# Nanobody Variants Against a Nocardiopsis Site-Specific Integrase

Target, the site-specific integrase from Nocardiopsis (possibly one domain of it): MVWTPGRVERWEKGGTVPGEVMVWTPEQTRTFLEHSRKYVWLYPLFHLIAVKGLRRGEAVGLPWAHTRLTDAEADIRTQVVQLSWTTLTSTPKSEAGQRTITLDADTVKVLRGWKKFQNQARLKAGPEWVDSGLVFTRQNGEGWWPSHVSDWFARVARAAGLPPITLHGLRHGAASMALAAGTDVKVVSVELGHSTAHFTQDTYQTVFPDVAKAAAEATAALLCGAAAPAGSGGVVPMR

Starting nanobody: QVQLVESGGGLVQPGRSLRLSCAASGYSFRLADVAWYRQAPGKQRELVASIWAALPDDYADSVKGRFTISRDNGKNTVYLQMNSLKPEDTAVYYCNVEGKDYWGQGTQVTVSS

Computed backbone of the complex, before any changes:
Amino acid sequence: MVWTPGRVERWEKGGTVPGEVMVWTPEQTRTFLEHSRKYVWLYPLFHLIAVKGLRRGEAVGLPWAHTRLTDAEADIRTQVVQLSWTTLTSTPKSEAGQRTITLDADTVKVLRGWKKFQNQARLKAGPEWVDSGLVFTRQNGEGWWPSHVSDWFARVARAAGLPPITLHGLRHGAASMALAAGTDVKVVSVELGHSTAHFTQDTYQTVFPDVAKAAAEATAALLCGAAAPAGSGGVVPMR
Amino acid sequence: QVQLVESGGGLVQPGRSLRLSCAASGYSFRLADVAWYRQAPGKQRELVASIWAALPDDYADSVKGRFTISRDNGKNTVYLQMNSLKPEDTAVYYCNVEGKDYWGQGTQVTVSS
């Protein structure tokens, strides 16, 4: 369910939060990412989830050894599960969710800048650095606890004046934006590990009705152009 | 062996102040993330304040503007300055290293007339 202007207004006046999984619009997501940039140690993690739709535990557990910035790829093979002190139902490591994702040029740039920053912090920390091998670390080199990432996500979103969503909602937003940009539903499902496809259709129609229609028309035109002259309904052989 | 020792609790009247201390041994607070939690009788433990090495200090809405978290790395100690205390602040206060199972035994704070 999307935070439409009407739903935002009701939330601002009465604090109403729908019971459904809520999703930000692209503008709200952009606002979040701009505000999150000053949280240097978490911004690249939030960026990756917002753009590629990783699960919280997958992002927290992503090692540099599985991240190939030169090839613009990352292997999603493991996730961090938080246990103990809370009554969380543990989720076993999902073998069905193992996949390789493609990184866009902007995300590669973000991760390269982050890697440089992290290396400088490692040198400054010296012997106190914990060499976790993880992409996303705290200042001492240890990975984030998943619950802390969610807590800070909520705090940053609130500081940005945004209506509440979860990191799961941020991931659904990534799926919806990929569909709006013309990515095949099946490709989106594979890159997200098959968990979001059912939800995405209603969100996609709500947020991007004109973009979805334009993408459908562009697809039809491409097929007609490949088989026929532009603007024709007939099929004409190439050469 | 990691030990966290809370101190500075006590019985005070509403509107007064207390300063809690959490001293660590066997673990360095320099690059650590440390939080104060509290638990009142019959209630769940709740976050009060956290000091992060790489993120802003964070406060529960109920204490924002009244409580201040700080650290002294020379003494390997984290503090919670509690001003304008209210009866609702009555609880056992615990410090914790965020992301680890390192807890102290707690210190009792009682705000009563």
């Amino acid at each position: 369910m999307v935070w439409t202007p009407g739903r935002v207004e009701r939330w601002e006046k009465g604090g109403t939060v729908p019971g459904e999984v809520m999703v930000w619009t692209p503008e709200q997501t952009r606002t979040f990412l701009e505000h999150s940039r000053k949280y240097v140690w978490l911004y690249p993690l939030f960026h990756l989830i917002a753009v590629k739709g990783l699960r919280r535990g997958e992002a927290v557990g992503l090692p540099w050894a599985h991240t190939r910035l030169t090839d613009a790829e990352a292997d999603i093979r493991t996730q961090v599960v938080q246990l103990s002190w809370t009554t969380l139902t543990s989720t076993p490591k999902s073998e069905a969710g193992q996949r390789t994702i493609t990184l866009d040029a902007d995300t590669v740039k973000v991760l390269r800048g982050w890697k440089k920053f992290q290396n400088q912090a490692r040198l400054k920390a010296g012997p106190e650095w914990v060499d976790s091998g993880l992409v996303f670390t705290r200042q001492n080199g240890e990975g984030w606890w998943p619950s802390h990432v969610s807590d800070w996500f909520a705090r940053v979103a609130r500081a940005a004046g945004l209506p509440p969503i979860t990191l799961h909602g941020l991931r659904h937003g990534a799926a919806s934006m990929a569909l709006a940009a013309g990515t095949d539903v099946k490709v989106v499902s594979v890159e997200l590990g098959h968990s979001t496809a059912h939800f995405t259709q209603d969100t996609y129609q709500t947020v991007f009705p004109d973009v979805a229609k334009a993408a459908a028309e562009a697809t039809a035109a491409l097929l007609c152009g490949a088989a026929a002259p532009a603007g024709s309904g007939g099929v004409v052989p190439m050469r | 062996q990691v030990q966290l020792v809370e101190s500075g609790g006590g019985l005070v009247q509403p509107g007064r102040s207390l300063r809690l201390s959490c001293a660590a041994s066997g673990y360095s607070f320099r690059l650590a993330d440390v939080a104060w939690y509290r638990q009142a009788p019959g209630k769940q433990r709740e976050l009060v304040a956290s000091i992060w090495a790489a993120l802003p200090d964070d406060y529960a809405d109920s204490v924002k503007g009244r409580f201040t978290i700080s650290r002294d790395n020379g003494k390997n100690t984290v503090y919670l300055q509690m001003n304008s205390l209210k009866p609702e602040d009555t609880a056992v206060y615990y410090c914790n290293v965020e992301g680890k199972d390192y807890w102290g035994q707690g210190t009792q704070v009682t705000v009563s007339s």

Structures and binding effects alike were computed here; none of them was measured.

1. The first variant carried one mutation, G99→R, in the binder's CDR3 loop (residues are counted straight along each chain). In the starting design, which served as the first template, G99 only grazed the target's R138, W145 and H148. G99→R: predicted to be a better binder, so it was carried into the template. R99 lay against the target's W85, W145 and H148, and its side chain hydrogen-bonded to the backbone of S84. Nearby, the binder's E98 exchanged its contacts with H148 for a salt bridge to R138. The likely gain is reach: glycine has no side chain, whereas arginine is long and charged.

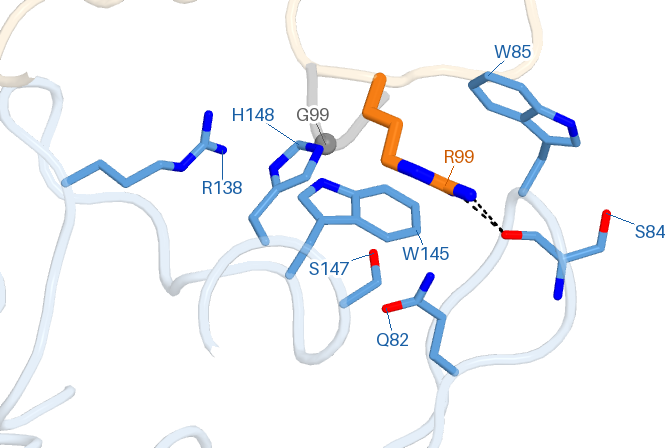
Close-up of G99→R, with the old residue in gray, the new one in orange and target residues including W85, R138, W145 and H148 in blue. The close-ups each come from a single predicted structure, whose polar contacts are dashed; only those that persist from model to model count as bonds in the text.

2. The next variant combined A53→V + A54→G + K100→R. In CDR2, A53 rested on the target's Q139 and A54 on W41; in CDR3, K100 made only slight contact with W85. The binder's modelled grip on the target was tightened, and all three mutations entered the template. V53 kept its contact with Q139 and its backbone now hydrogen-bonded to R138. G54 did little more than graze W41, while R100 formed a salt bridge with E142. That new pairing of opposite charges may have helped, but the three mutations were never separated, so none can claim the credit.

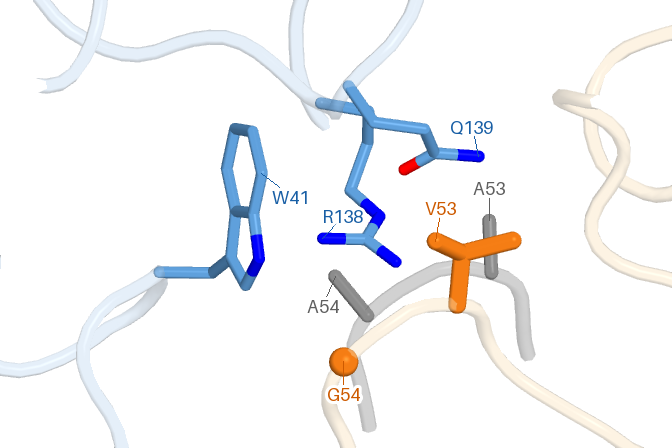
Close-up of A53→V and A54→G, with the target's W41, R138 and Q139.

3. Three CDR2 positions changed together in L55→I + P56→F + D58→T. In the template, L55 nestled among the target's Y39, L42 and W152, P56 touched Y39 and W152, and D58 held a salt bridge with R155. Toward the target, this variant was predicted to be much the weaker binder, and the template stayed as it was. I55 now touched only W144. F56 kept its old neighbors and added R155, while T58 touched W152 and R155 without a salt bridge. Threonine carries no charge to pair with R155, which may be part of the loss, as may the leucine's lost contacts; the trio doesn't say which mattered most.

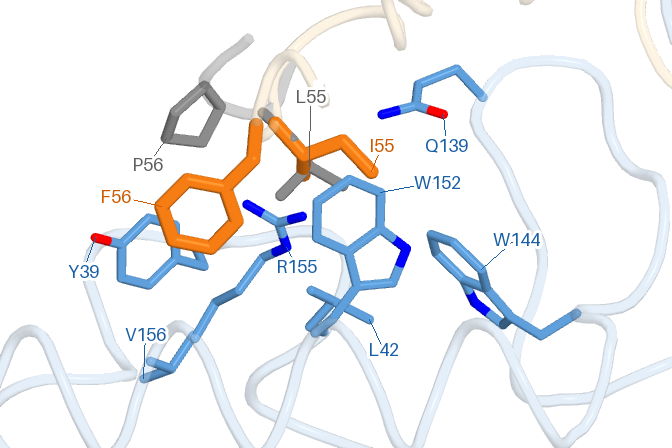
Close-up of L55→I and P56→F, with target residues including Y39, L42, W144, W152 and R155.

4. This variant joined A32→G in CDR1, G54→D in CDR2 and R100→F in CDR3. A32 and G54 made only slight contact, with the target's Q139 and W41 respectively, whereas R100 held its salt bridge with E142. Probably a far worse binder, by the prediction; its mutations were dropped. D54 actually gained a good deal: a salt bridge with R138, a hydrogen bond to the backbone of Q139, and contact with W41 and W144. But G32 and F100 had no steady contact, the whole pose shifted, and the binder's R30 lost its hydrogen bonds to the backbone of K124 and A125. The new contacts at D54 apparently didn't make up for that displacement.

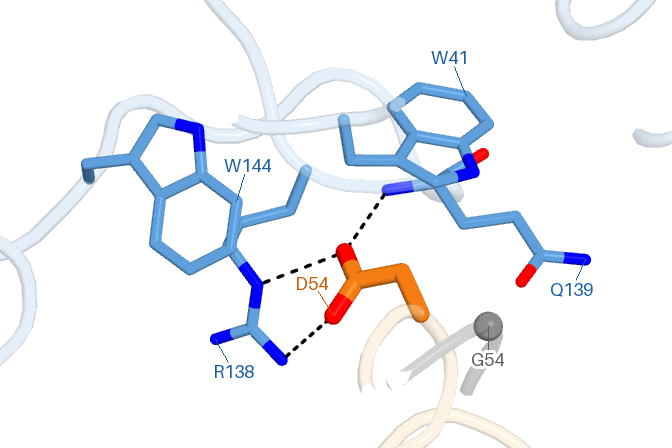
Close-up of G54→D, with the target's W41, R138, Q139 and W144.

5. Here V53→S + P56→F in CDR2 were joined by R99→D in CDR3. V53 touched the target's Q139 and hydrogen-bonded through its backbone to R138; P56 sat on Y39 and W152. R99, by this stage, touched R138 and W145 and formed a salt bridge with E142, despite having the like-charged R138 close by. The variant's computed grip was greatly loosened, and the template was kept. The model didn't settle on a reliable placement, so no new contacts can be read. One plausible problem is that D99 would bring a negative charge to a spot where R99 had paired with the negative E142, though the other two mutations may share the blame.

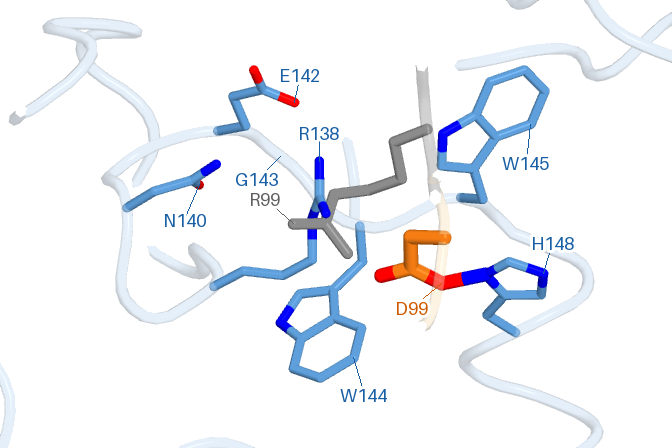
Close-up of R99→D, with target residues including R138, E142, W145 and H148.

6. A single CDR2 mutation, D58→Y, was tried next. D58 touched the target's R155 and formed a salt bridge with it. The variant was predicted to be the stronger binder, and Y58 joined the template. Y58 still lay against R155, but the salt bridge was gone. Elsewhere, the binder's L55 added contact with W41, and its framework residue D61 formed a salt bridge with R158. Tyrosine's larger, aromatic side chain may offer R155 enough contact to offset the lost charge pair, although the contacts alone don't prove it.

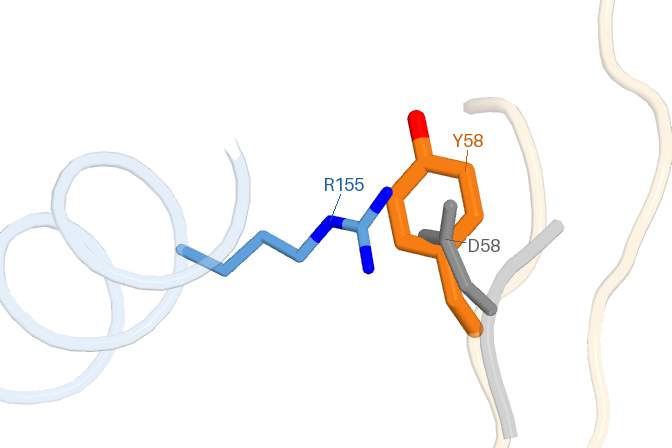
Close-up of D58→Y, with the target's R155.

7. V53→I changed one CDR2 residue. V53 touched the target's Q139, and its backbone hydrogen-bonded to R138. The mutation was expected to bring no real change in binding, and the template kept its valine. I53 made the same two contacts. Valine and isoleucine are both branched and greasy and differ by a single carbon, so a near tie is unsurprising.

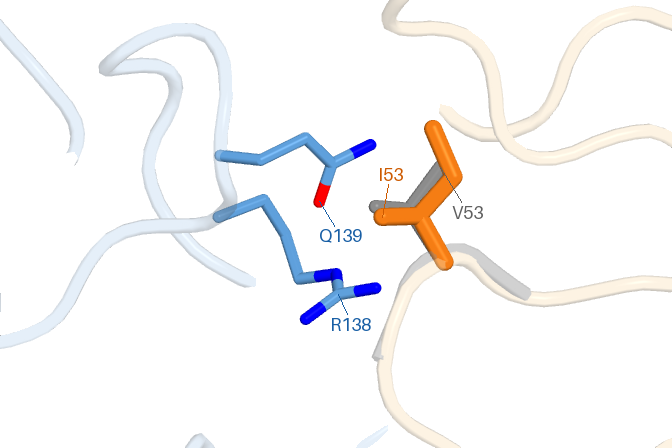
Close-up of V53→I, with the target's R138 and Q139.

8. This variant brought together W52→Y + P56→T in CDR2 and R99→Q in CDR3. W52 rested on the target's H148 and W152, P56 on Y39 and W152, and R99 reached R138, W145 and E142. It was probably a much worse binder, on the model's estimate, and was set aside. Y52 kept W152 and hydrogen-bonded to R155 but lost H148; T56 made only faint contact. Q99 was busy, hydrogen-bonding to R138, H148 and the backbone of G143 and W145. It nonetheless lost the salt bridge with E142, since glutamine has no charge. That loss may have counted, but the trio can't be untangled.

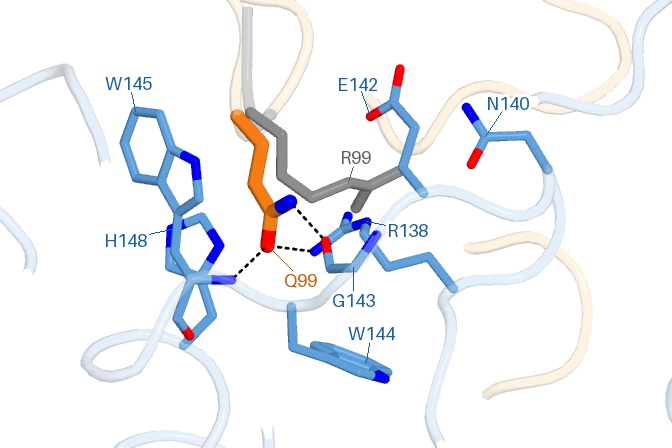
Close-up of R99→Q, with target residues including R138, E142, G143, W145 and H148.

9. R99→N tested position 99 on its own. The arginine it replaced touched the target's R138 and W145 and formed the salt bridge with E142. Toward the target, the variant was predicted to be the weaker binder, so R99 stayed in the template. N99 touched W145 and hydrogen-bonded to H148 and to the backbone of G143. These polar contacts seem not to have replaced the charge pair with E142.

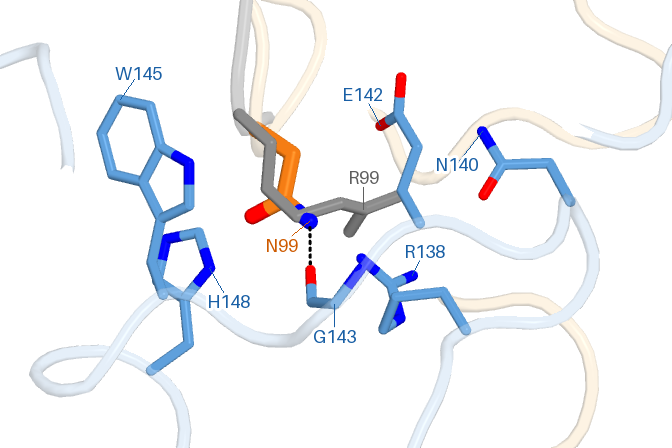
Close-up of R99→N, with target residues including E142, G143, W145 and H148.

10. R99→A cut the same side chain, with its contacts to R138, W145 and E142, down to a single methyl group. The binder's grip was loosened, according to the prediction, and the template didn't change. A99 touched only W145, and the binder's L31 lost its contacts with E128 and Q139. Alanine does remove the like-charge crowding with R138, but that relief evidently didn't cover the loss of the salt bridge.

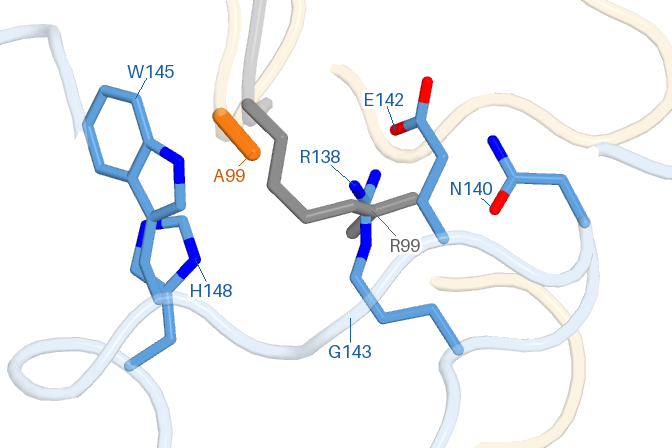
Close-up of R99→A, with target residues including R138, E142 and W145.

11. Mutations in three loops were combined: S28→T in CDR1, L55→M in CDR2 and R99→G in CDR3. S28 only brushed the target's E128, L55 sat among Y39, W41, L42 and W152, and R99 made its usual contacts with R138, W145 and E142. S28→T + L55→M + R99→G: a far worse binder, as modelled, and not adopted. T28 behaved like the serine. M55 kept every neighbor but W41, and G99 was left with a backbone hydrogen bond to W145. Glycine can't supply the charge that paired with E142, which probably contributed, but how much each mutation cost is unknown.

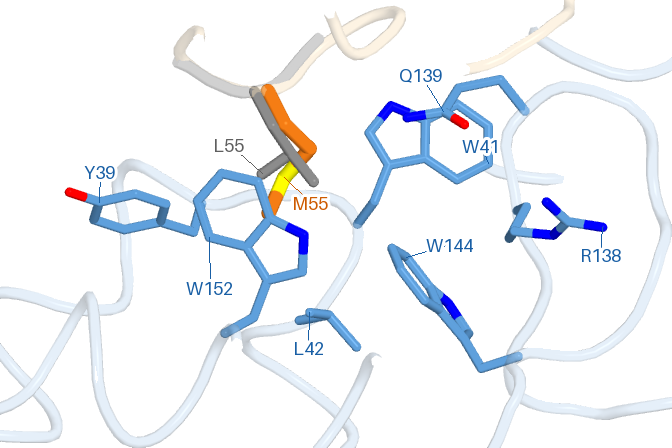
Close-up of L55→M, with target residues including Y39, W41, L42 and W152.

12. Three neighbors in CDR3 changed at once: E98→L + R99→G + R100→K. E98 touched and hydrogen-bonded to the target's H148, R99 contacted R138, W145 and E142, and R100 had its own salt bridge with E142. The predicted outcome was a neutral change, and the template was retained. L98 still touched H148, G99 made a backbone hydrogen bond to W145, and K100 preserved the salt bridge with E142. Replacing E98 removes a negative charge from the neighborhood of E142, which may have offset the loss of R99; the trio alone can't confirm it.

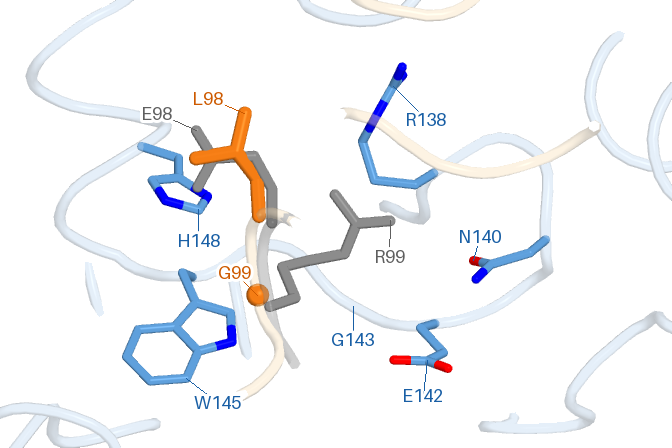
Close-up of R99→G and E98→L, with target residues including R138, E142, W145 and H148.

13. This variant held V53→S + L55→K in CDR2 and R99→W in CDR3. V53 contacted the target's R138 and Q139, L55 filled its place among Y39, W41, L42 and W152, and R99 paired with E142. It was probably a far worse binder, in the model's view, and the template stood. No trustworthy placement emerged, so the new contacts are unknown. A likely difficulty is K55, which would put a charge among mostly greasy, aromatic target residues, but the other mutations can't be cleared.

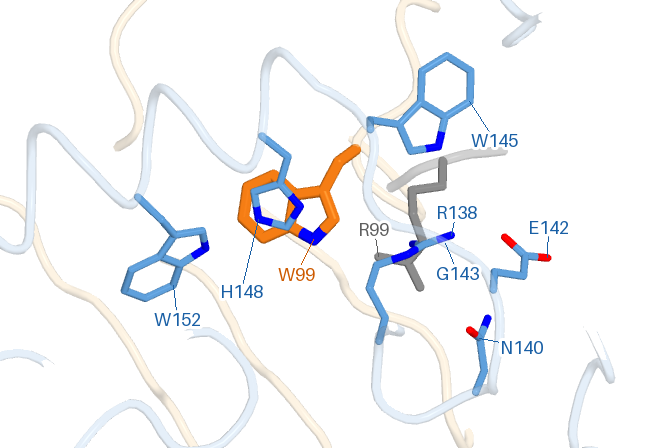
Close-up of R99→W, with target residues including R138, E142, W145 and W152.

14. R100→Q altered one CDR3 residue, whose template contact was the salt bridge with the target's E142. Its grip was predicted to stay as it was, and R100 was kept. Q100 hydrogen-bonded to E142 instead. A polar side chain that still reaches E142 seems to suffice here, at least while R99 also pairs with it.

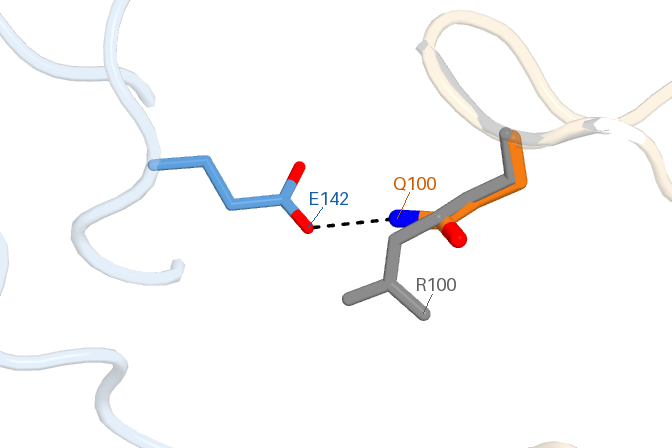
Close-up of R100→Q, with the target's E142.

15. V53→A + Y58→I in CDR2 were combined with R99→G in CDR3. V53 touched Q139 and hydrogen-bonded through its backbone to R138, Y58 lay on R155, and R99 contacted R138, W145 and E142. Toward the target, the variant was predicted to be the weaker binder, and nothing was carried forward. A53 kept Q139 but lost the backbone hydrogen bond, I58 touched W152 and R155, and G99 had only its backbone hydrogen bond to W145. The missing charge at 99 is again a reasonable suspect, though this variant doesn't isolate it.

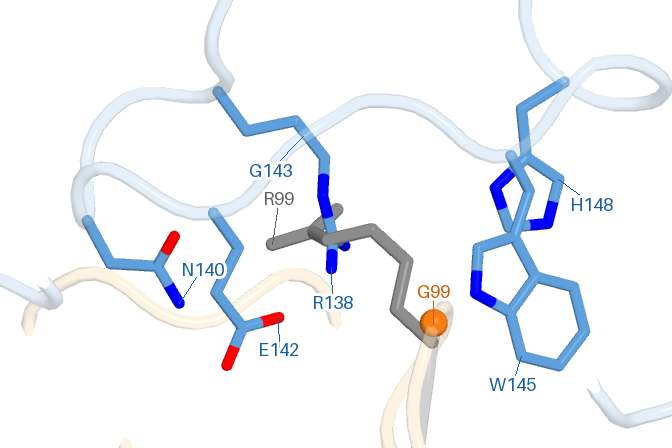
Close-up of R99→G in the variant with V53→A and Y58→I, with target residues including R138, E142 and W145.

16. R99→G was then made alone, removing the side chain that touched R138 and W145 and paired with E142. A worse binder, the model predicted, so the template again kept R99. G99 made the backbone hydrogen bond to W145, and the binder's L31 lost contacts with E128 and Q139. The other contact changes matched those of trial 15, so this mutation alone could account for that variant's decline. It also suggests that E98→L, R100→K or both made up for the glycine in trial 12.

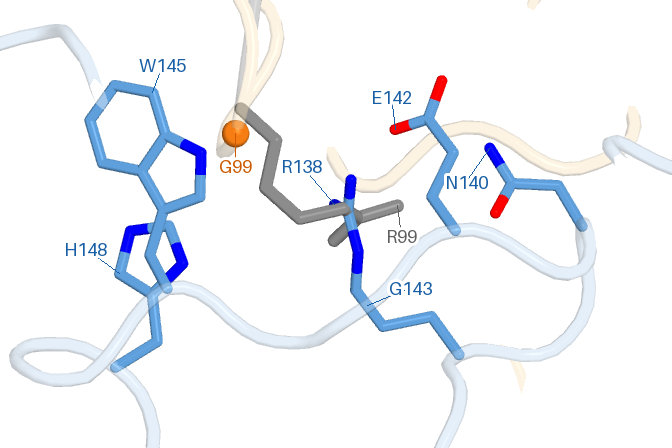
Close-up of R99→G made alone, with target residues including R138, E142 and W145.

The overall best design was the variant from trial 6, which carries A53→V, A54→G, D58→Y, G99→R and K100→R relative to the start and is predicted to bind far better.

Final nanobody: QVQLVESGGGLVQPGRSLRLSCAASGYSFRLADVAWYRQAPGKQRELVASIWVGLPDYYADSVKGRFTISRDNGKNTVYLQMNSLKPEDTAVYYCNVERRDYWGQGTQVTVSS

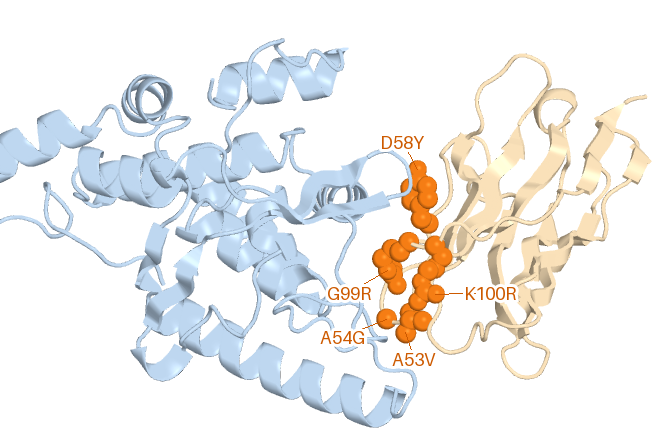
The whole final complex, with the target in pale blue, the binder in pale orange and the side chains that differ from the start as orange spheres.

What this target wants from a binder, as far as the predictions show, is a greasy CDR2 flanked by well-placed charge. Position 99 is the best tested: they favor arginine, which pairs with the target's E142. Asparagine, alanine and glycine each did worse alone, and glycine held level only alongside E98→L and R100→K. Position 100 is more forgiving, since arginine, lysine and glutamine can all reach E142; phenylalanine appeared only in a poor trio.

In CDR2, valine or isoleucine suits position 53 beside R138 and Q139, and tyrosine is favored over aspartate at 58, against R155. Leucine at 55 sits among Y39, W41, L42 and W152. Isoleucine, methionine and lysine there all came in much weaker combinations, so keeping leucine is the cautious choice, not a proven need. The same caution covers W52 and P56, which were changed only in such company. In CDR1, R30 and D33 make charged contacts with E128 and R138 but were never varied.

The main things to avoid are giving up the positive charge at 99 without compensation, and judging a mutation by its contact count: D54 and Q99 both gained contacts in variants predicted to bind far worse.